Tuning a minibinder for a viral single-stranded DNA binding protein

The target is a viral single-stranded DNA binding protein with this sequence: MANTSLVDGVVLFNSLKNPKFKFESQTRREFTIDLVVSKKDAIAWNKRFKKQQAEIIDNQDFVAKFEMEVPFPEQDEQYKIKVKRPADYEEKDPTTLQKTGRILPIPDKYRPRVLQLVDPETRKCVDITFKDFGVGRGSKVTVQYEERDNGSFGTTARLSNVRVNELVKFETGNSFDQLGEVEEVMENPYAQKATPAPAANEGGATGGDPSQSEVEDLF

The starting design is a 63-residue minibinder: ELELNPEFKDPFFQENKDDLVEMYKLYKKKGKTPAEKARSSELFDKYDDVFDSADYLVKVFKQ

In silico complex, binder last:
């Protein structure tokens, strides 16, 4: 297992259940989480990840843009980081070792798991990765990430798992609240299987790191 | 016109400059045609192991 690190923060955006297409890609998707971190953690992050610097957001711009109170009110500015993991890989022919052009989802065992902390004293968690709700903006989380050395292209962070310490739920459909109260449950005869949704939650999608020399490194 | 940022010294950048210029122009272009979107996707997939964010691609060129 690669070395892992932890960072605490407040969620702004994420694509943890349904990965979004990578920056400019029509074929490659990523699991992502954007979070506001402390200045101390942002400084440490920037020292370690030269290609993945924290974004600095003025407190006034933060409130205007995200319509929420700044997570670190003692600071004059907020620091946002993005942590991500490829959700797809390109198949290689096992004989020739050449890329086939076929893009496949990564195995489920490598996808980020989302754990909800239910007892802080015992640190007991419940896996909520596939629940019918998401981790909403404002949730307090601890993000686990791997550090990858890419030689001359530097060190990068790769999203591992997420622990939700204080959950703000995000529902995946429109509420009926504007229309009225539903008094009966109907079974859908055309129940839809879960499909990856195209990601569109913020601009500036990112590409993957340059060095992926082993099969486990691809994930 | 577009010039590589001299802080990016790895030979990769100069050796692939034509592709990188095309990637930058496609990234910055508003209202890409389907063919331009497909070309942009092809290029970013080709260099998937190098570019990890829009910020990094932008930094490769002088501002």
């Amino acid at each position: 297992m690669a070395n892992t690190s932890l960072v605490d923060g407040v969620v702004l955006f994420n694509s943890l259940k349904n990965p979004k297409f990578k920056f400019e890609s029509q074929t490659r998707r990523e699991f992502t989480i954007d979070l506001v971190v402390s200045k101390k953690d942002a400084i440490a992050w920037n020292k370690r990840f030269k290609k993945q610097q924290a974004e600095i957001i003025d407190n006034q711009d933060f409130v205007a843009k995200f319509e929420m109170e700044v997570p670190f009110p003692e600071q004059d500015e907020q620091y946002k980081i993005k942590v991500k993991r490829p959700a797809d890989y390109e198949e290689k022919d096992p004989t020739t070792l050449q890329k086939t052009g076929r893009i496949l989802p990564i195995p489920d065992k490598y996808r980020p798991r989302v754990l909800q902390l239910v007892d802080p004293e015992t640190r007991k968690c419940v896996d909520i990765t596939f629940k019918d709700f998401g981790v909403g903006r404002g949730s307090k989380v601890t993000v686990q990430y791997e550090e990858r050395d890419n030689g001359s292209f530097g060190t990068t962070a790769r999203l591992s798992n997420v622990r939700v310490n204080e959950l703000v739920k995000f529902e995946t459909g429109n509420s009926f609240d504007q229309l009225g109260e539903v008094e009966e449950v109907m079974e859908n005869p055309y129940a839809q299987k879960a499909t990856p949704a195209p990601a569109a939650n913020e601009g500036g999608a990112t590409g993957g790191d340059p060095s992926q020399s082993e099969v486990e490194d691809l994930f | 016109e577009l010039e590589l940022n001299p802080e990016f010294k790895d030979p990769f950048f100069q050796e692939n400059k034509d592709d990188l210029v095309e990637m930058y122009k496609l990234y910055k272009k508003k209202g890409k045609t389907p063919a331009e979107k497909a070309r942009s996707s092809e290029l970013f997939d080709k260099y998937d192991d190098v570019f990890d964010s829009a910020d990094y691609l932008v930094k490769v060129f002088k501002q």

Every structure here, and every gain or loss in binding, is a computed estimate rather than a measurement.

Trial 1 puts glutamate in place of the binder's Ser41, tryptophan in place of Asp49 and glutamate in place of Val50. Ser41 rests against target Ser25 and Gln26, Val50 meets target Lys51 and Phe153, and Asp49 has no regular partner. The variant is predicted to bind more weakly, so the starting design remains the incumbent, the best so far. No reliable binding arrangement emerges. Larger side chains may crowd this face of helix 3, though no single swap can be blamed.

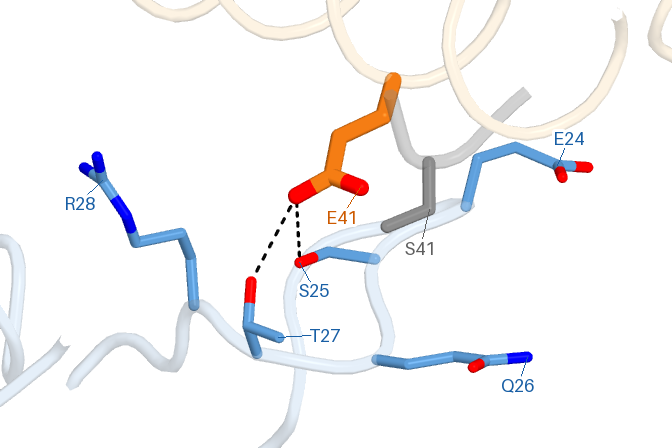
Glutamate (orange) in place of Ser41 (gray), with target residues Glu24 through Arg28 in blue. Here and below, any dashes link polar atoms that lie close in one sampled model; only those that persist from model to model count as bonds in the text.

Trial 2 tries glutamate in place of Asp49 and tyrosine in place of Phe51, two helix 3 residues without lasting target contacts. The result is a predicted loss, and neither swap is kept. The variant's placement is uncertain, and the old contacts offer no explanation.

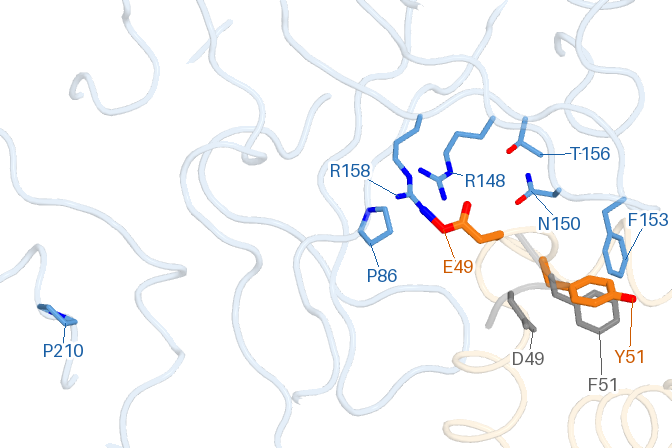
Glutamate in place of Asp49 and tyrosine in place of Phe51, with target Arg148, Asn150, Phe153 and Arg158.

Trial 3 pairs tyrosine in place of Phe51 with lysine in place of Ala54, which leans on target Phe23 from helix 4. This design is predicted to bind more tightly and becomes the incumbent. Tyr51 only grazes target Phe153, while Lys54 keeps the Phe23 contact. The binder also shifts: its Asp10 forms a salt bridge with target Lys51, and its Phe12 and Glu15 reach target Ser152. In exchange, Asp10 leaves Ser152, and both Asp10 and binder Phe13 leave Phe153. The gain may owe more to this repositioning than to either new side chain's own contacts.

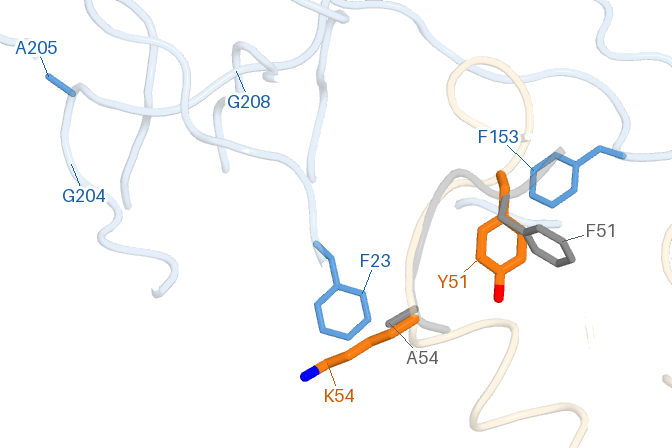
Tyrosine in place of Phe51 and lysine in place of Ala54, with target Phe23 and Phe153.

Trial 4 puts alanine in place of Phe12, glutamate in place of Asp49 and serine in place of Lys59. Phe12, in helix 1, lies against target Ser152 and Phe153, Asp49 now pairs with target Arg148 and Arg158, and Lys59 has no consistent contact. A large predicted loss follows, with no dependable model of the complex. Alanine probably cannot cover the surface that the ring did.

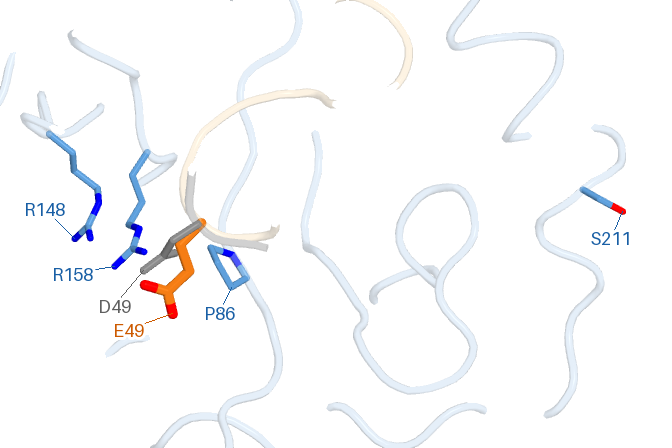
Glutamate in place of Asp49, with target Pro86, Arg148 and Arg158.

Trial 5 has glutamate in place of both Lys9 and Ala35, and isoleucine in place of Phe12. Of the old residues, only Phe12 regularly touches the target. The variant is predicted to bind far more weakly, and its position is unresolved. Isoleucine is hydrophobic but branched, so it may fit target Phe153 less well than a flat ring does. The added negative charge could also matter.

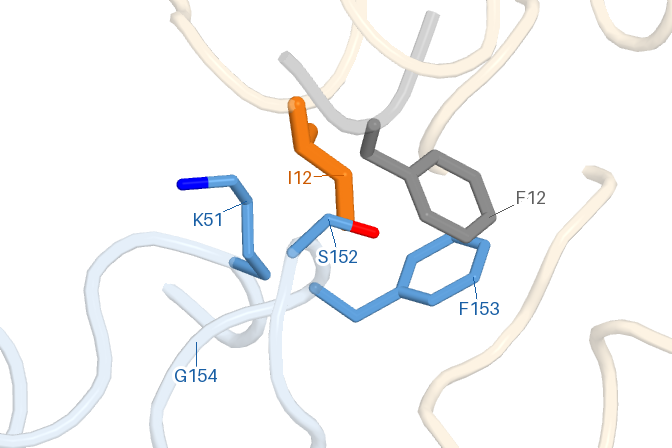
Isoleucine in place of Phe12, with target Lys51, Ser152 and Phe153.

Trial 6 repeats alanine in place of Phe12 and glutamate in place of Asp49, the residues facing target Phe153 and the two arginines. Again the predicted loss is large, and no clear fit emerges. Trial 4's loss therefore does not require the Lys59 swap, although these two swaps remain entangled.

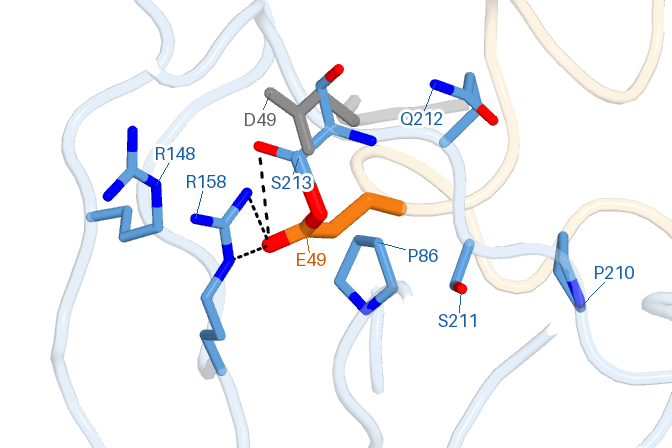
Glutamate in place of Asp49, with target Arg148, Arg158 and Pro210 through Ser213.

Trial 7 brings alanine in place of Asn16, lysine in place of Ser41 and glutamate in place of Asp48. Asn16 is a loop residue with no regular partner, Ser41 hydrogen bonds to the backbone of target Gln26, and Asp48 forms salt bridges with target Lys22 and Arg28. Predicted binding is much weaker, and the new contacts are uncertain. Glutamate preserves the charge at 48, so its extra length, or lysine's bulk beside the target backbone, may be the trouble.

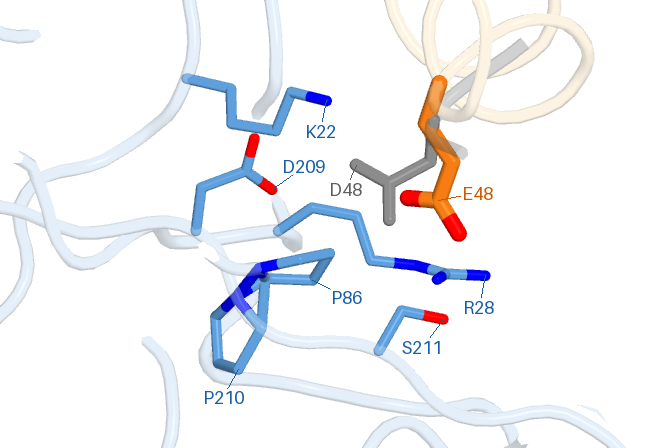
Glutamate in place of Asp48, with the variant overlaid on the earlier design's pose beside target Lys22 and Arg28.

Trial 8 uses glutamate in place of Asp10, the loop residue paired with target Lys51, and tryptophan in place of Phe44, which presses on target Phe23 and Glu24 from helix 3. The outcome is a large predicted loss, without a trustworthy placement. Both swaps keep the general chemistry while adding size, which suggests limited room at one site or both.

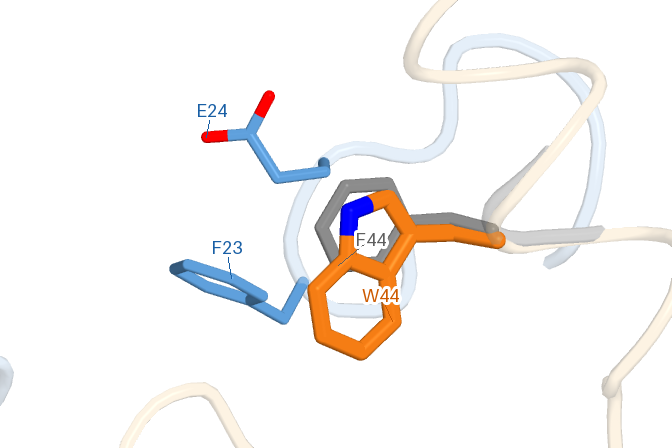
Tryptophan in place of Phe44, with target Phe23 and Glu24.

Trial 9 puts lysine in place of Ser40, asparagine in place of Ser41 and tryptophan in place of Asp48. The serines hydrogen bond to target Glu24 and Gln26, respectively, and Asp48 holds target Lys22 and Arg28. This design is predicted to bind much more weakly and finds no definite seat. Tryptophan cannot make salt bridges, and the serines' larger replacements may push the target loop away.

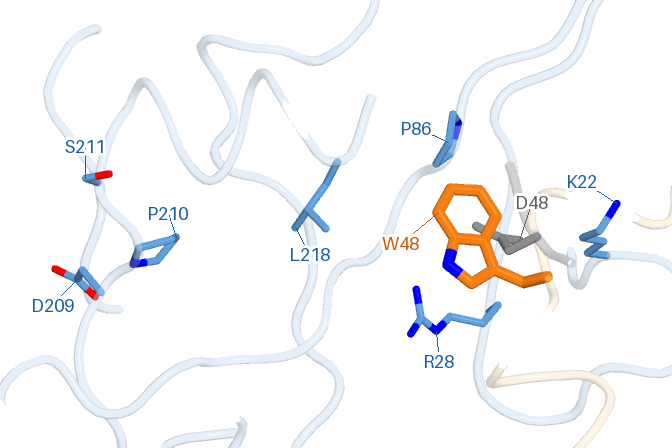
Tryptophan in place of Asp48, with target Lys22, Arg28 and Pro86.

Trial 10 tries methionine in place of Phe12 and asparagine in place of both Ala38 and Asp52. Phe12 covers target Ser152 and Phe153, Ala38 brushes target Gln26, and Asp52 pairs with target Lys84 from a loop. Predicted binding falls sharply, leaving the new contacts unknown. Losing an aromatic ring and neutralizing a salt bridge partner are both plausible causes.

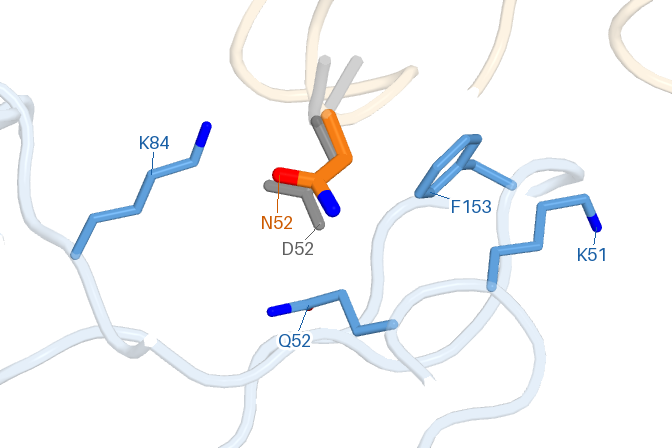
Asparagine in place of Asp52, with the variant overlaid on the earlier design's pose beside target Lys51, Gln52 and Lys84.

Trial 11 has alanine in place of Asp10 and phenylalanine in place of Glu15. The old residues make a salt bridge to target Lys51 and a hydrogen bond to target Ser152, respectively. A large loss is predicted, and the binder cannot be placed reliably. Neither new side chain can make those polar contacts, but that does not establish that either contact is essential.

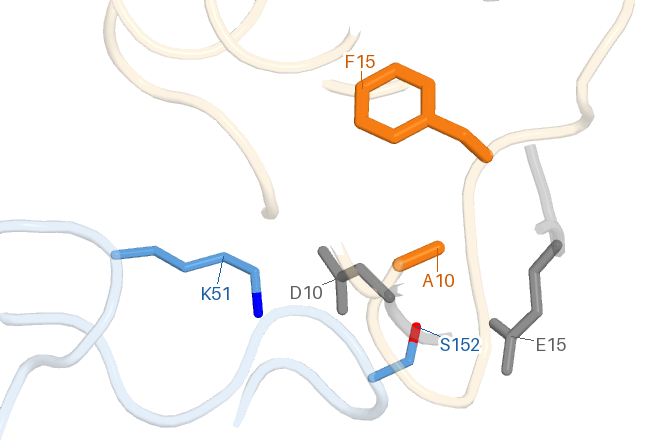
Alanine in place of Asp10 and phenylalanine in place of Glu15, overlaid on the earlier design's pose beside target Lys51 and Ser152.

Trial 12 combines leucine in place of Phe12, aspartate in place of Ser41 and glutamate in place of Asp49. Their target partners include Phe153, Gln26 and Arg148, in that order. The variant is predicted to bind far more weakly, with no convincing arrangement. Leucine may be a poor substitute for the ring, and an acid at 41 could be repelled by target Glu24.

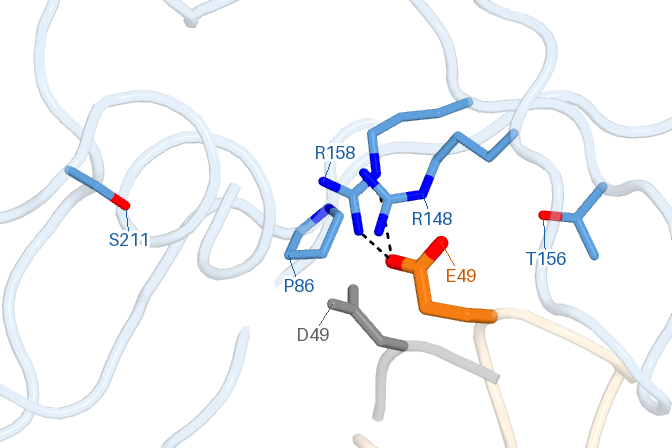
Glutamate in place of Asp49, with target Arg148, Thr156 and Arg158.

Trial 13 puts valine in place of Phe12, lysine in place of Ser40 and isoleucine in place of Val50. On the target, Phe12 meets Ser152 and Phe153, Ser40 bonds to Glu24, and Val50 now rests on Asn150. The predicted loss is large, so the trial 3 design is still the incumbent. The new contacts are unresolved, but Phe12 is again a suspect, since valine offers much less packing surface.

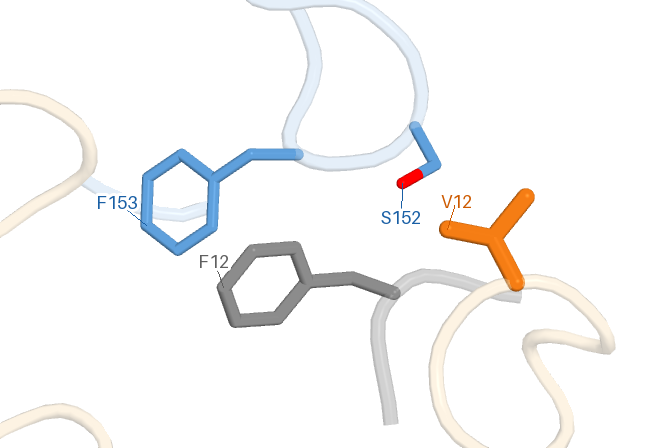
Valine in place of Phe12, with the variant overlaid on the earlier design's pose beside target Ser152 and Phe153.

Trial 14 brings proline in place of Asn5, phenylalanine in place of Leu20 and lysine in place of Val50. Val50 touches target Asn150, while Asn5 in a loop and Leu20 in helix 2 have no regular target partners. The predicted gain is large, and all three swaps enter the incumbent. Pro5 and Phe20 still make no lasting contact, but Lys50 hydrogen bonds through its backbone to target Arg148.

The binder shifts too. Its Asp49 pairs with target Arg28, its Tyr51 backbone bonds to target Asn150, and its Ser41 leaves target Ser25 and trades the backbone of Gln26 for that of Glu24. Binder Asp10 gives up target Lys51. The new seating probably explains the gain, though a backbone bond does not explain why lysine would help, and any of the three swaps could contribute.

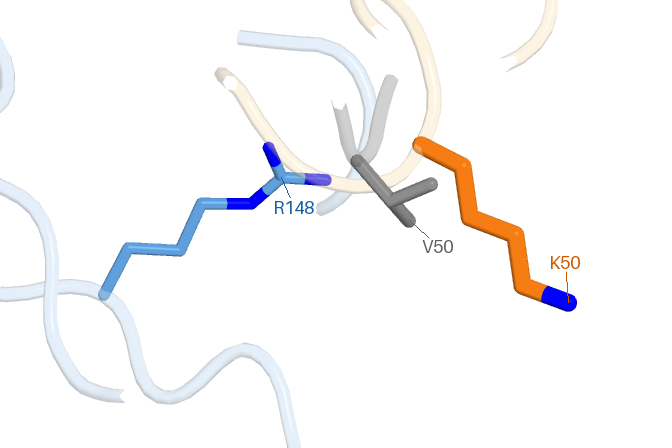
Lysine in place of Val50, with the old binder overlaid on the new pose beside target Arg148.

Trial 15 tries leucine in place of Glu15, glutamate in place of Asp49 and valine in place of Lys54. Glu15 bonds to target Ser152, Asp49 pairs with target Arg28, and Lys54 lies against target Phe23 and bonds to its backbone. The design is predicted to bind more tightly and becomes the incumbent. Leu15 only skims Ser152, and Val54 keeps the packing against Phe23. Glu49 forms salt bridges with target Arg28 and Lys99, touches Leu218 and makes a backbone hydrogen bond to Arg148.

Elsewhere, binder Ser41 regains target Gln26, Phe44 settles against target Glu24, and Phe12 leaves target Ser152. Glutamate's longer reach may suit the shifted binder. The same swap appears in four losing variants, however, so any benefit probably depends on the seating or the accompanying swaps.

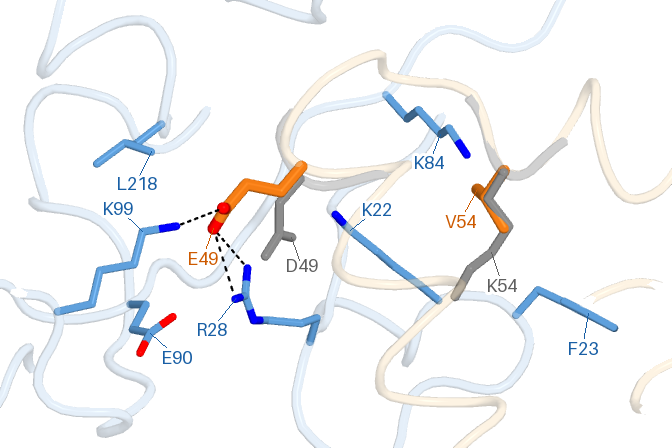
Glutamate in place of Asp49 and valine in place of Lys54, with target Phe23, Arg28, Lys99 and Leu218.

The best design overall carries Pro5, Leu15, Phe20, Glu49, Lys50, Tyr51 and Val54. It is predicted to bind far more tightly than the starting design, with a confidently modelled interface. Its sequence is: ELELPPEFKDPFFQLNKDDFVEMYKLYKKKGKTPAEKARSSELFDKYDEKYDSVDYLVKVFKQ

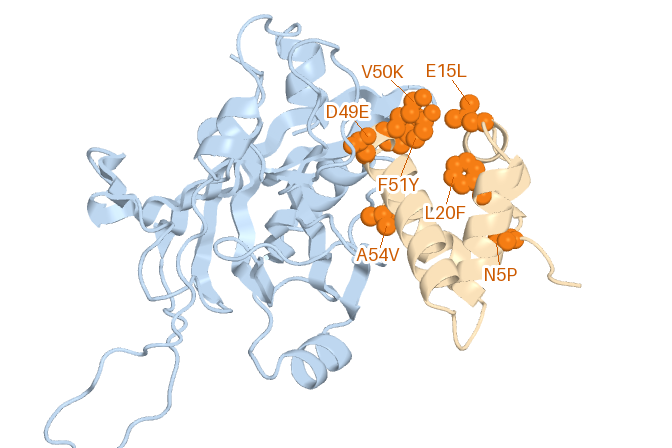
The whole final complex, with the target pale blue, the binder pale orange and side chains that differ from the start as orange spheres.

The predictions favor a binder that covers two target rings with aromatic and hydrophobic side chains. Binder Tyr27, Phe44, Val54 and Val58 gather around target Phe23, while binder Phe12, Tyr51 and Tyr56 meet target Phe153. Short polar residues, Ser40, Ser41 and Asp45, hydrogen bond to the target loop from Glu24 to Gln26.

They also favor acids facing the target's basic residues: binder Asp48 with Lys22, Glu49 with Arg28 and Lys99, Asp52 with Arg148 and Arg158, and Asp55 with Lys82 and Lys84. The match is imperfect, since Asp48 also sits near the like charge of target Glu30.

The swaps to avoid, on these predictions, are those that remove the Phe12 ring, enlarge Ser40 or Ser41, or replace Asp48. Tryptophan at 44 and asparagine at 52 are suspect on one trial each. Because every trial combines swaps, these are patterns rather than isolated effects, and positions 49 and 50 are best judged by how the whole binder sits.